# Reshaping a nanobody against a Dam-replacing domain

A phenylalanine on a strand, with a run of glutamates nearby, marks the binding site on this bacterial Dam-replacing domain protein. The binder is a 122-residue nanobody. All structures and binding effects described here come from computation, and none from experiment.

Target sequence: MDCGWILDIMNCVEKLENKEFSLEEIYTFENFLSKKHPENKHIKDKIRQQLQILRDKGYLEFINRGFYKIK

Starting nanobody: QVQLVESGGGLVQAGGSLRLSCAASGSTFDIAQMGWYRQAPGKQRELVAVITKLGNKYYADSVEGRSTISSDNAKNTVYLQLSSLKPEDTAVYYCNAKVIITYPVVEVYNYWGQGTQVTVSS

Predicted complex (target, then binder):
Amino acid sequence: MDCGWILDIMNCVEKLENKEFSLEEIYTFENFLSKKHPENKHIKDKIRQQLQILRDKGYLEFINRGFYKIK
Amino acid sequence: QVQLVESGGGLVQAGGSLRLSCAASGSTFDIAQMGWYRQAPGKQRELVAVITKLGNKYYADSVEGRSTISSDNAKNTVYLQLSSLKPEDTAVYYCNAKVIITYPVVEVYNYWGQGTQVTVSS
Repeated sequence: MDCGWILDIMNCVEKLENKEFSLEEIYTFENFLSKKHPENKHIKDKIRQQLQILRDKGYLEFINRGFYKIK
Repeated sequence: QVQLVESGGGLVQAGGSLRLSCAASGSTFDIAQMGWYRQAPGKQRELVAVITKLGNKYYADSVEGRSTISSDNAKNTVYLQLSSLKPEDTAVYYCNAKVIITYPVVEVYNYWGQGTQVTVSS
């Protein structure tokens, strides 16, 4: 169930503050996200998937591989 | 806490080059990412380039192909080489360091230098 994943990723992105951010910055939250979602064994893959969803919803754009900007 | 000192700015002719330096001191072990931003008069501060702890590099479209960000970890220093400079590149350039702490709670700290002026004349 993906309920809460989008919100957790959006909260992590918000804490970075700058409009542009790297995938590596979001990956620093991996342990935090793993504790909130202990059933998921592939946190980094899930992070990338959720960022794609946020782009598709218009909340961010992919500038290049591993680099994003909040719209 | 982290202190950042920029240097290397100045006046340069269009088509010229400059190398900016940012020396970091203090609690530098926890720095997750460093970068360069710039602010022209009357404009918002904008990204120029970032370098991550793993050495991945990202550039704004406006400087892609004309800039190189690099680091010297032995000196805790990040460099921005700017080439083919244009009058539009005139701005104060700021170094940024981001510290991300995730235990016991998530905390993100952005540190900024005082800036170095780059002026490109036509």

Residues are numbered sequentially along each chain, not by an antibody scheme. The site takes in the target's helical residues K15, L16, E24, E25, T28 and F29, loop residues E17 and N18, and strand residues including E20, S22, I63, N64 and F67. The nanobody meets it with its framework and its three binding loops, CDR1, CDR2 and CDR3. Each design is built on the running best and compared with it.

## Design 1: Y58F

The nanobody's Y58, in CDR2, lies against the target's G66 and F67. Phenylalanine keeps the ring but lacks the hydroxyl.

For Y58F, the predicted binding verdict is unfavorable. The variant cannot be placed reliably on the target. The hydroxyl has no identified hydrogen-bond partner there, so the contacts do not explain the loss.

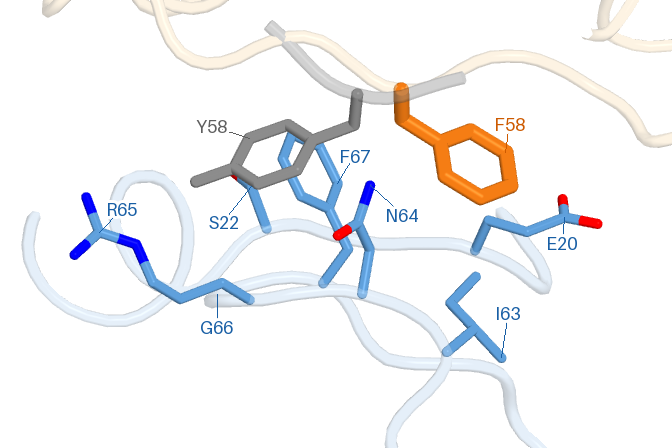
Y58F near the target's G66 and F67, with the old side chain gray, the new one orange and target residues blue. These views use one predicted model apiece and draw its polar contacts as dashes; the text goes by what most predictions agree on, which may be fewer bonds.

## Design 2: I100V

I100, in CDR3, nestles among the target's L16, E25, T28 and F29. Valine is one carbon smaller.

Swapping in I100V is expected to leave a weaker binder, and its position on the target is uncertain. The shorter side chain may fill this partly hydrophobic patch less well.

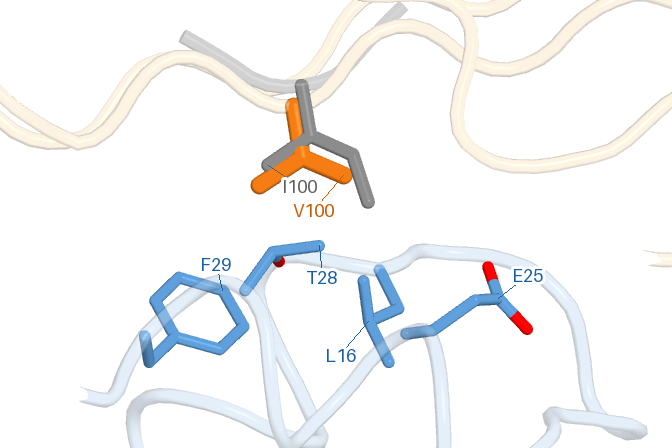
I100V with the target's L16, E25, T28 and F29.

## Design 3: N56A/T102P/V106P

N56, in CDR2, hydrogen-bonds to the target's E24. In CDR3, T102 touches the target's F29, while V106 touches K15, F29 and F32.

According to the prediction, these substitutions make the nanobody worse at holding the target, and no dependable binding geometry emerges. Alanine removes a hydrogen-bond donor and the prolines restrict the loop's backbone, but their effects cannot be separated.

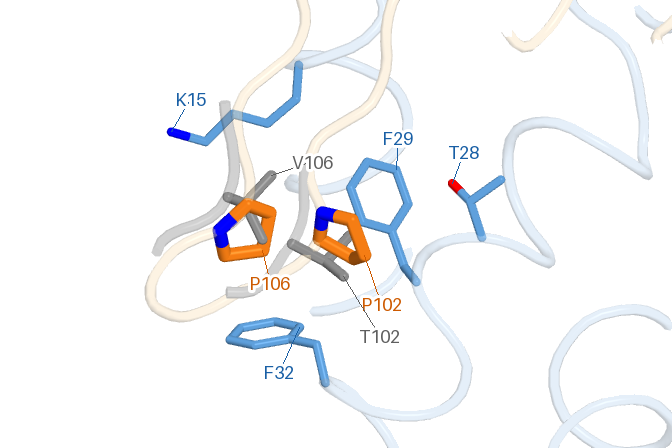
T102P and V106P with the target's K15, T28, F29 and F32.

## Design 4: L54G

L54, in CDR2, rests its side chain on the target's E24 and hydrogen-bonds to it through the backbone. Glycine removes the side chain and adds flexibility.

The computed verdict on L54G is roughly neutral, so the starting nanobody remains the running best. The variant docks differently, with G54 making no consistent contact. The tie therefore does not show that leucine is dispensable in the original arrangement.

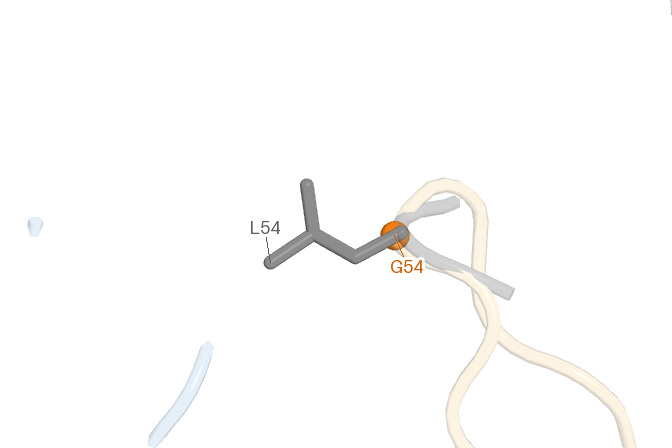
L54G, with the old binder laid onto the new pose and no target residue near enough to draw.

## Design 5: Y58Q

This substitution replaces the nanobody's Y58 ring, which lies against the target's G66 and F67, with a flexible amide.

With Y58Q, the nanobody is predicted to be a weaker binder, and its placement is unreliable. Lost ring contact could contribute, but cannot be the whole explanation, because Y58F keeps the ring and also falls behind.

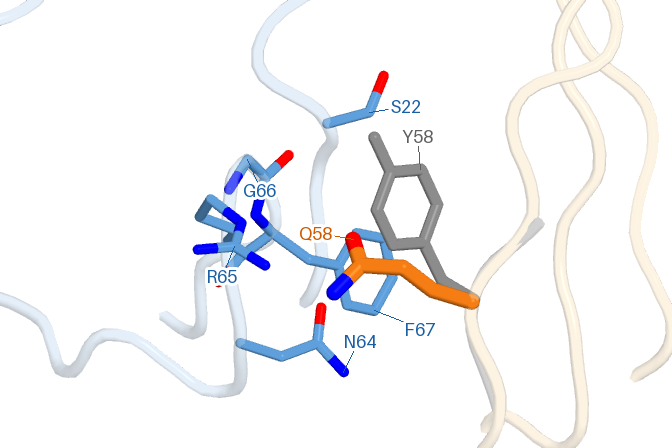
Y58Q, laid onto the earlier design's pose, near the target's N64, G66 and F67.

## Design 6: Q33R

Q33, in CDR1, hydrogen-bonds to the target's S22 and E25 and leans on E25. Arginine is longer and positively charged.

The prediction is that Q33R makes the nanobody better at holding the target, and it becomes the running best. R33 gives up the S22 bond but forms a salt bridge with E25 and hydrogen-bonds to the target's N18 and the backbone of E20. A positive group with several donors probably suits this acidic surface.

Elsewhere, the nanobody's T52 gains contact with F67, while I100 loses L16 and F29, and V106 loses F32. The gain thus comes despite some lost hydrophobic contact.

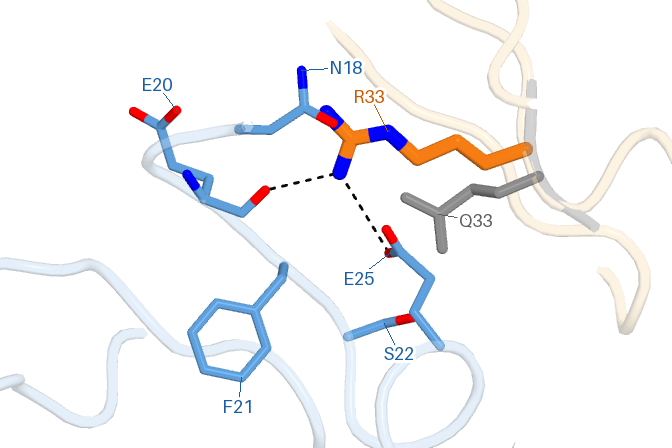
Q33R with the target's N18, E20, S22 and E25.

## Design 7: T52R/L54T/Y58F

All three positions lie in CDR2. T52 and the backbone of L54 hydrogen-bond to the target's E24, and both residues press against it. T52 also touches F67, and Y58 now lies against I63 and F67.

Looking at this combination, the predicted verdict is strongly unfavorable, with no trustworthy docking. Arginine could in principle pair with E24, but may be too bulky for a threonine's place. No single substitution can be assigned the large loss.

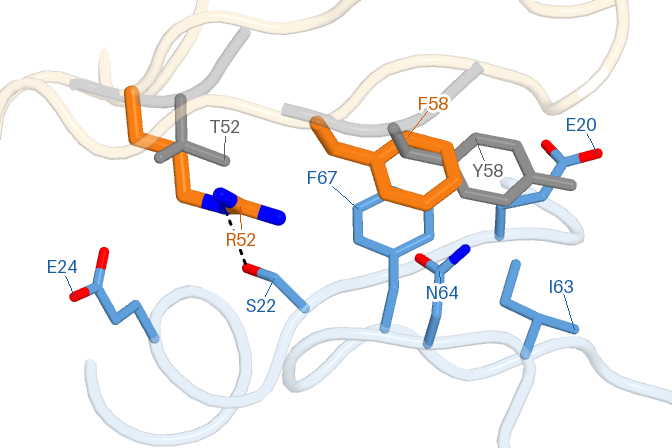
T52R and Y58F with the target's E24, I63 and F67.

## Design 8: L54N/I100K/T102L

The nanobody's L54 holds the target's E24 by backbone and side chain. In CDR3, I100 sits against E25 and T28, and T102 only grazes T28.

Swapping in these three is expected to leave a much weaker binder, whose orientation is unresolved. Lysine brings positive charge near E25, but may fit poorly where a compact hydrophobic side chain sat. The other two substitutions could also be responsible.

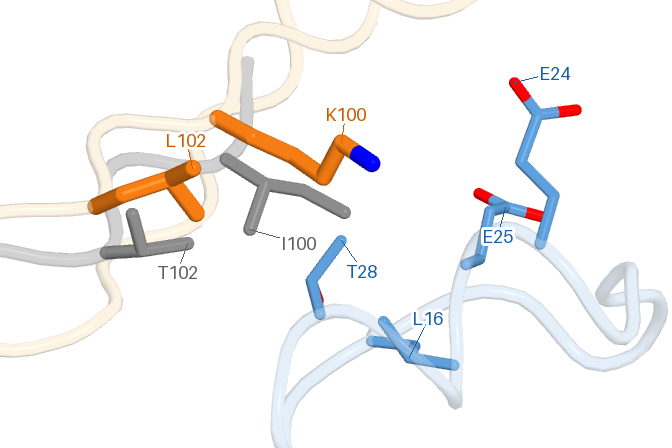
I100K and T102L with the target's L16, E24, E25 and T28.

## Design 9: K57A

K57, in CDR2, makes only glancing contact with the target's N64 and F67. Alanine removes its charge and most of its length.

By the prediction, K57A makes the nanobody worse at holding the target. A57 skims R65 and F67. The nanobody's Y58 gains contact with E20 and V106 regains F32, but framework residue Y37 loses its hydrogen bond to the target's N18. The cost may come from this wider shift.

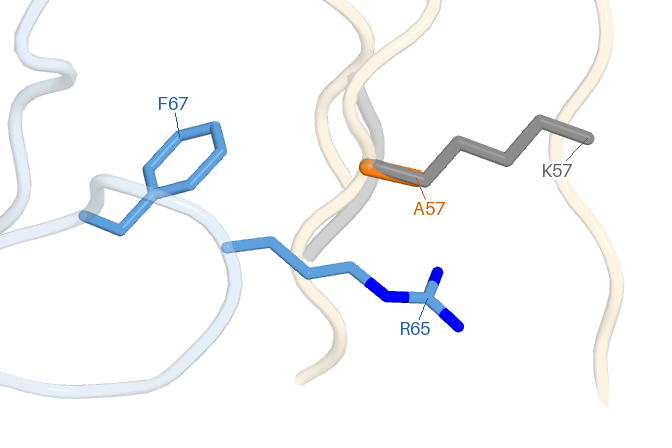
K57A with the target's R65 and F67.

## Design 10: Y58F in the Q33R background

The nanobody's Y58 again loses its hydroxyl, this time from a position against the target's I63 and F67.

The computed verdict on Y58F is unfavorable here too. F58 keeps both contacts, so they offer no explanation. In both backgrounds, the predictions prefer tyrosine to its less polar relative.

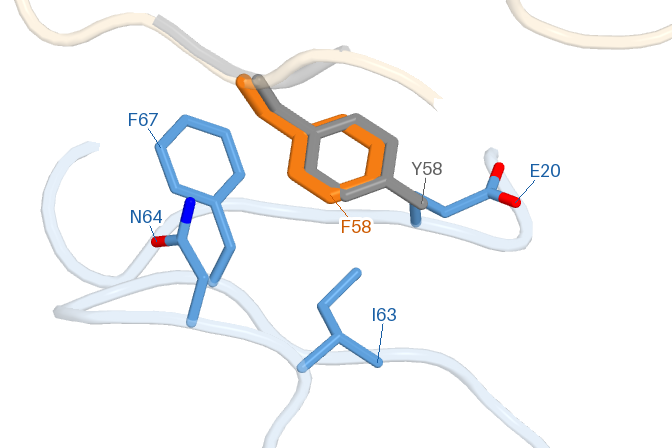
Y58F with the target's E20, I63, N64 and F67.

## Design 11: K57I

The nanobody's K57, which brushes the target's N64 and F67, becomes a branched hydrophobic residue.

Swapping in K57I is predicted to give a stronger binder, and it joins Q33R in the running best. The backbone of I57 hydrogen-bonds to N64, and the nanobody's N110 gains a hydrogen bond to N18. Since alanine also removes the charge without helping, the benefit may come from how isoleucine positions the backbone.

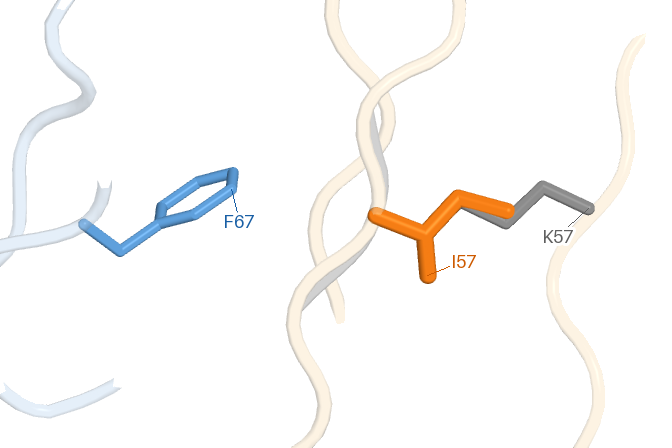
K57I beside the target's F67.

## Design 12: I57A/Y58N/N110Q

In CDR2, I57 makes its backbone bond to the target's N64, and Y58 touches I63, N64 and F67. N110, in CDR3, hydrogen-bonds to E17 and N18.

According to the prediction, this set makes the nanobody better at holding the target, and all three substitutions enter the running best. A57 loses the backbone bond, but N58 now hydrogen-bonds to N64 while still touching F67. Q110 keeps both of N110's partners. The target's E20 gains a salt bridge from R33 and a hydrogen bond from Y37, while R33 no longer leans on N18, nor N56 on F67.

The short amide at 58 may take over the hold on N64, which would explain why alanine at 57 is acceptable here though unfavorable earlier. The credit nevertheless belongs to the combination.

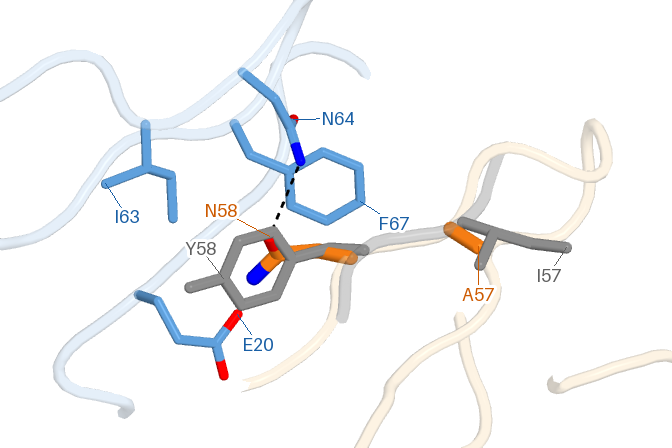
I57A and Y58N with the target's E20, I63, N64 and F67.

## Design 13: K98I

K98, in CDR3, forms a salt bridge with the target's E25 and hydrogen-bonds to N18 and the backbone of L16. Isoleucine is shorter and nonpolar.

For K98I, the predicted verdict is strongly unfavorable, and the complex cannot be modelled with confidence. Isoleucine can make none of those side-chain bonds, and probably leaves the target's polar groups without a partner.

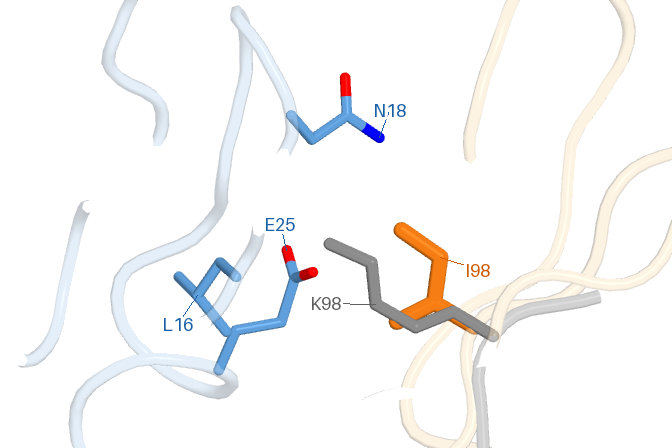
K98I with the target's L16, N18 and E25.

## Design 14: A32I

A32, in CDR1, has no lasting contact with the target. Isoleucine adds bulk next to the nanobody's R33.

Swapping in A32I is expected to leave an about equally good binder, so it is not kept. I32 reaches the target's E24 and E25, but R33 loses its hydrogen bond to N18. The two changes may offset each other.

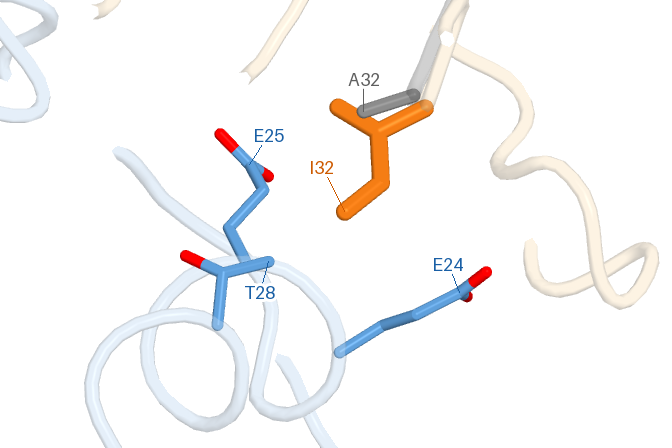
A32I with the target's E24, E25 and T28.

## Design 15: T102A

T102, in CDR3, now rests on the target's T28. Alanine trims away its hydroxyl and methyl groups.

In the prediction, T102A makes the nanobody scarcely better or worse at holding the target, and the running best stands. A102 only just reaches T28, suggesting that this contact contributes little.

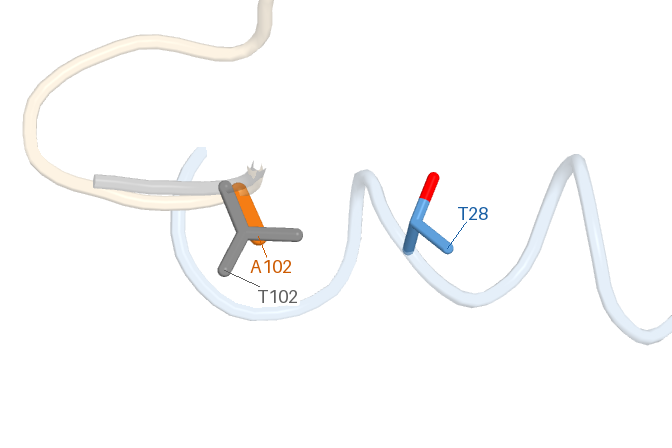
T102A beside the target's T28.

## Design 16: V105D

V105, in CDR3, makes no regular contact with the target. Aspartate introduces a negative charge.

The computed verdict on V105D is about neutral, and it is not carried forward. D105 also stays clear of the target, probably too far away for its charge to matter.

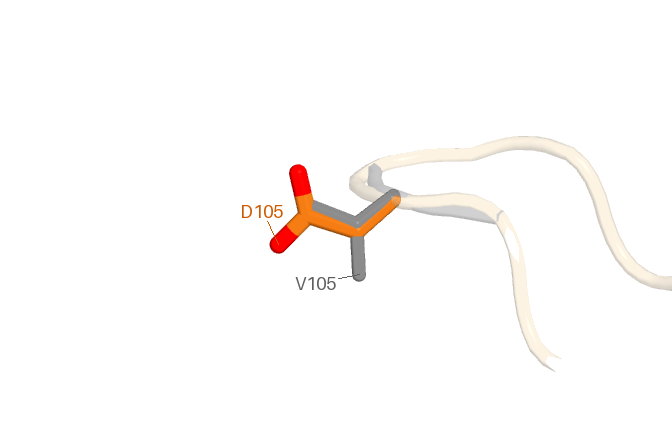
V105D, with no target residue close enough to draw.

## Design 17: L54N/K98Q/I100L

The nanobody's L54 holds the target's E24, K98 bonds to L16, N18 and E25, and I100 sits against E25 and T28.

With these substitutions, the nanobody is predicted to be a much weaker binder, with no reliable placement. Glutamine can donate hydrogen bonds but cannot form a salt bridge. That fits the K98I result, although L54N and I100L may share the cost.

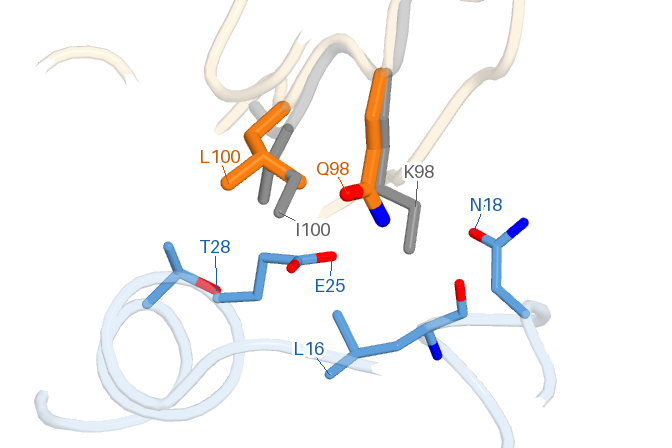
K98Q and I100L, laid onto the earlier design's pose, with the target's L16, N18, E25 and T28.

## The resulting nanobody

Design 12 is the overall best, differing from the start by Q33R/K57A/Y58N/N110Q. It is predicted to bind far better than the starting nanobody, though confidence in its modelled interface is only moderate.

Final sequence: QVQLVESGGGLVQAGGSLRLSCAASGSTFDIARMGWYRQAPGKQRELVAVITKLGNANYADSVEGRSTISSDNAKNTVYLQLSSLKPEDTAVYYCNAKVIITYPVVEVYQYWGQGTQVTVSS

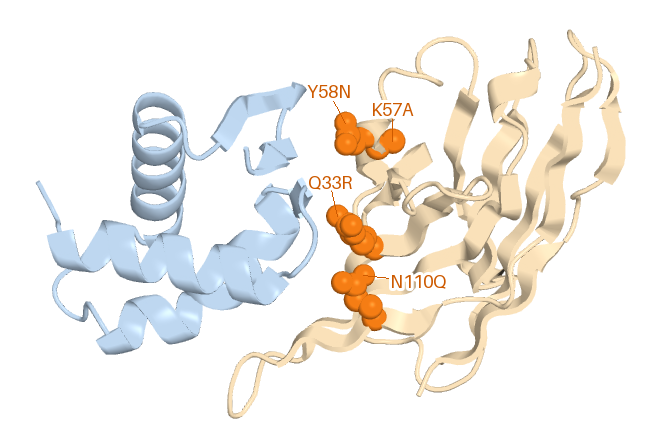
The final complex, with the target pale blue, the nanobody pale orange and side chains that differ from the start as orange spheres.

## What this target wants from a binder

The predictions favor positive side chains at binder positions 33 and 98, facing the target's acidic center. Arginine at 33 bridges E20 and E25, and lysine at 98 links E25, N18 and the L16 backbone. Around them, the favored design supplies neutral hydrogen-bonding groups: Y37 for the target's N18 and E20, Q110 for E17 and N18, and T52, N56 and the L54 backbone for E24.

Near the target's F67, the binder's V50 and T52 provide close contact, and the predictions favor asparagine at 58, bonded to N64, when it comes with A57 and Q110. Along the helices, they prefer isoleucine to valine at binder position 100, while V106 and V108 cover the target's F29 and L16. Positions 32, 102 and 105 each tolerate the single substitution tried, without gain.

The predictions argue against removing the charge at 98, placing phenylalanine or glutamine at 58, or introducing alanine at 57 alone. Combinations containing CDR3 prolines, arginine at 52 or lysine at 100 also fare poorly, so adding positive charge near a glutamate does not by itself ensure better predicted binding.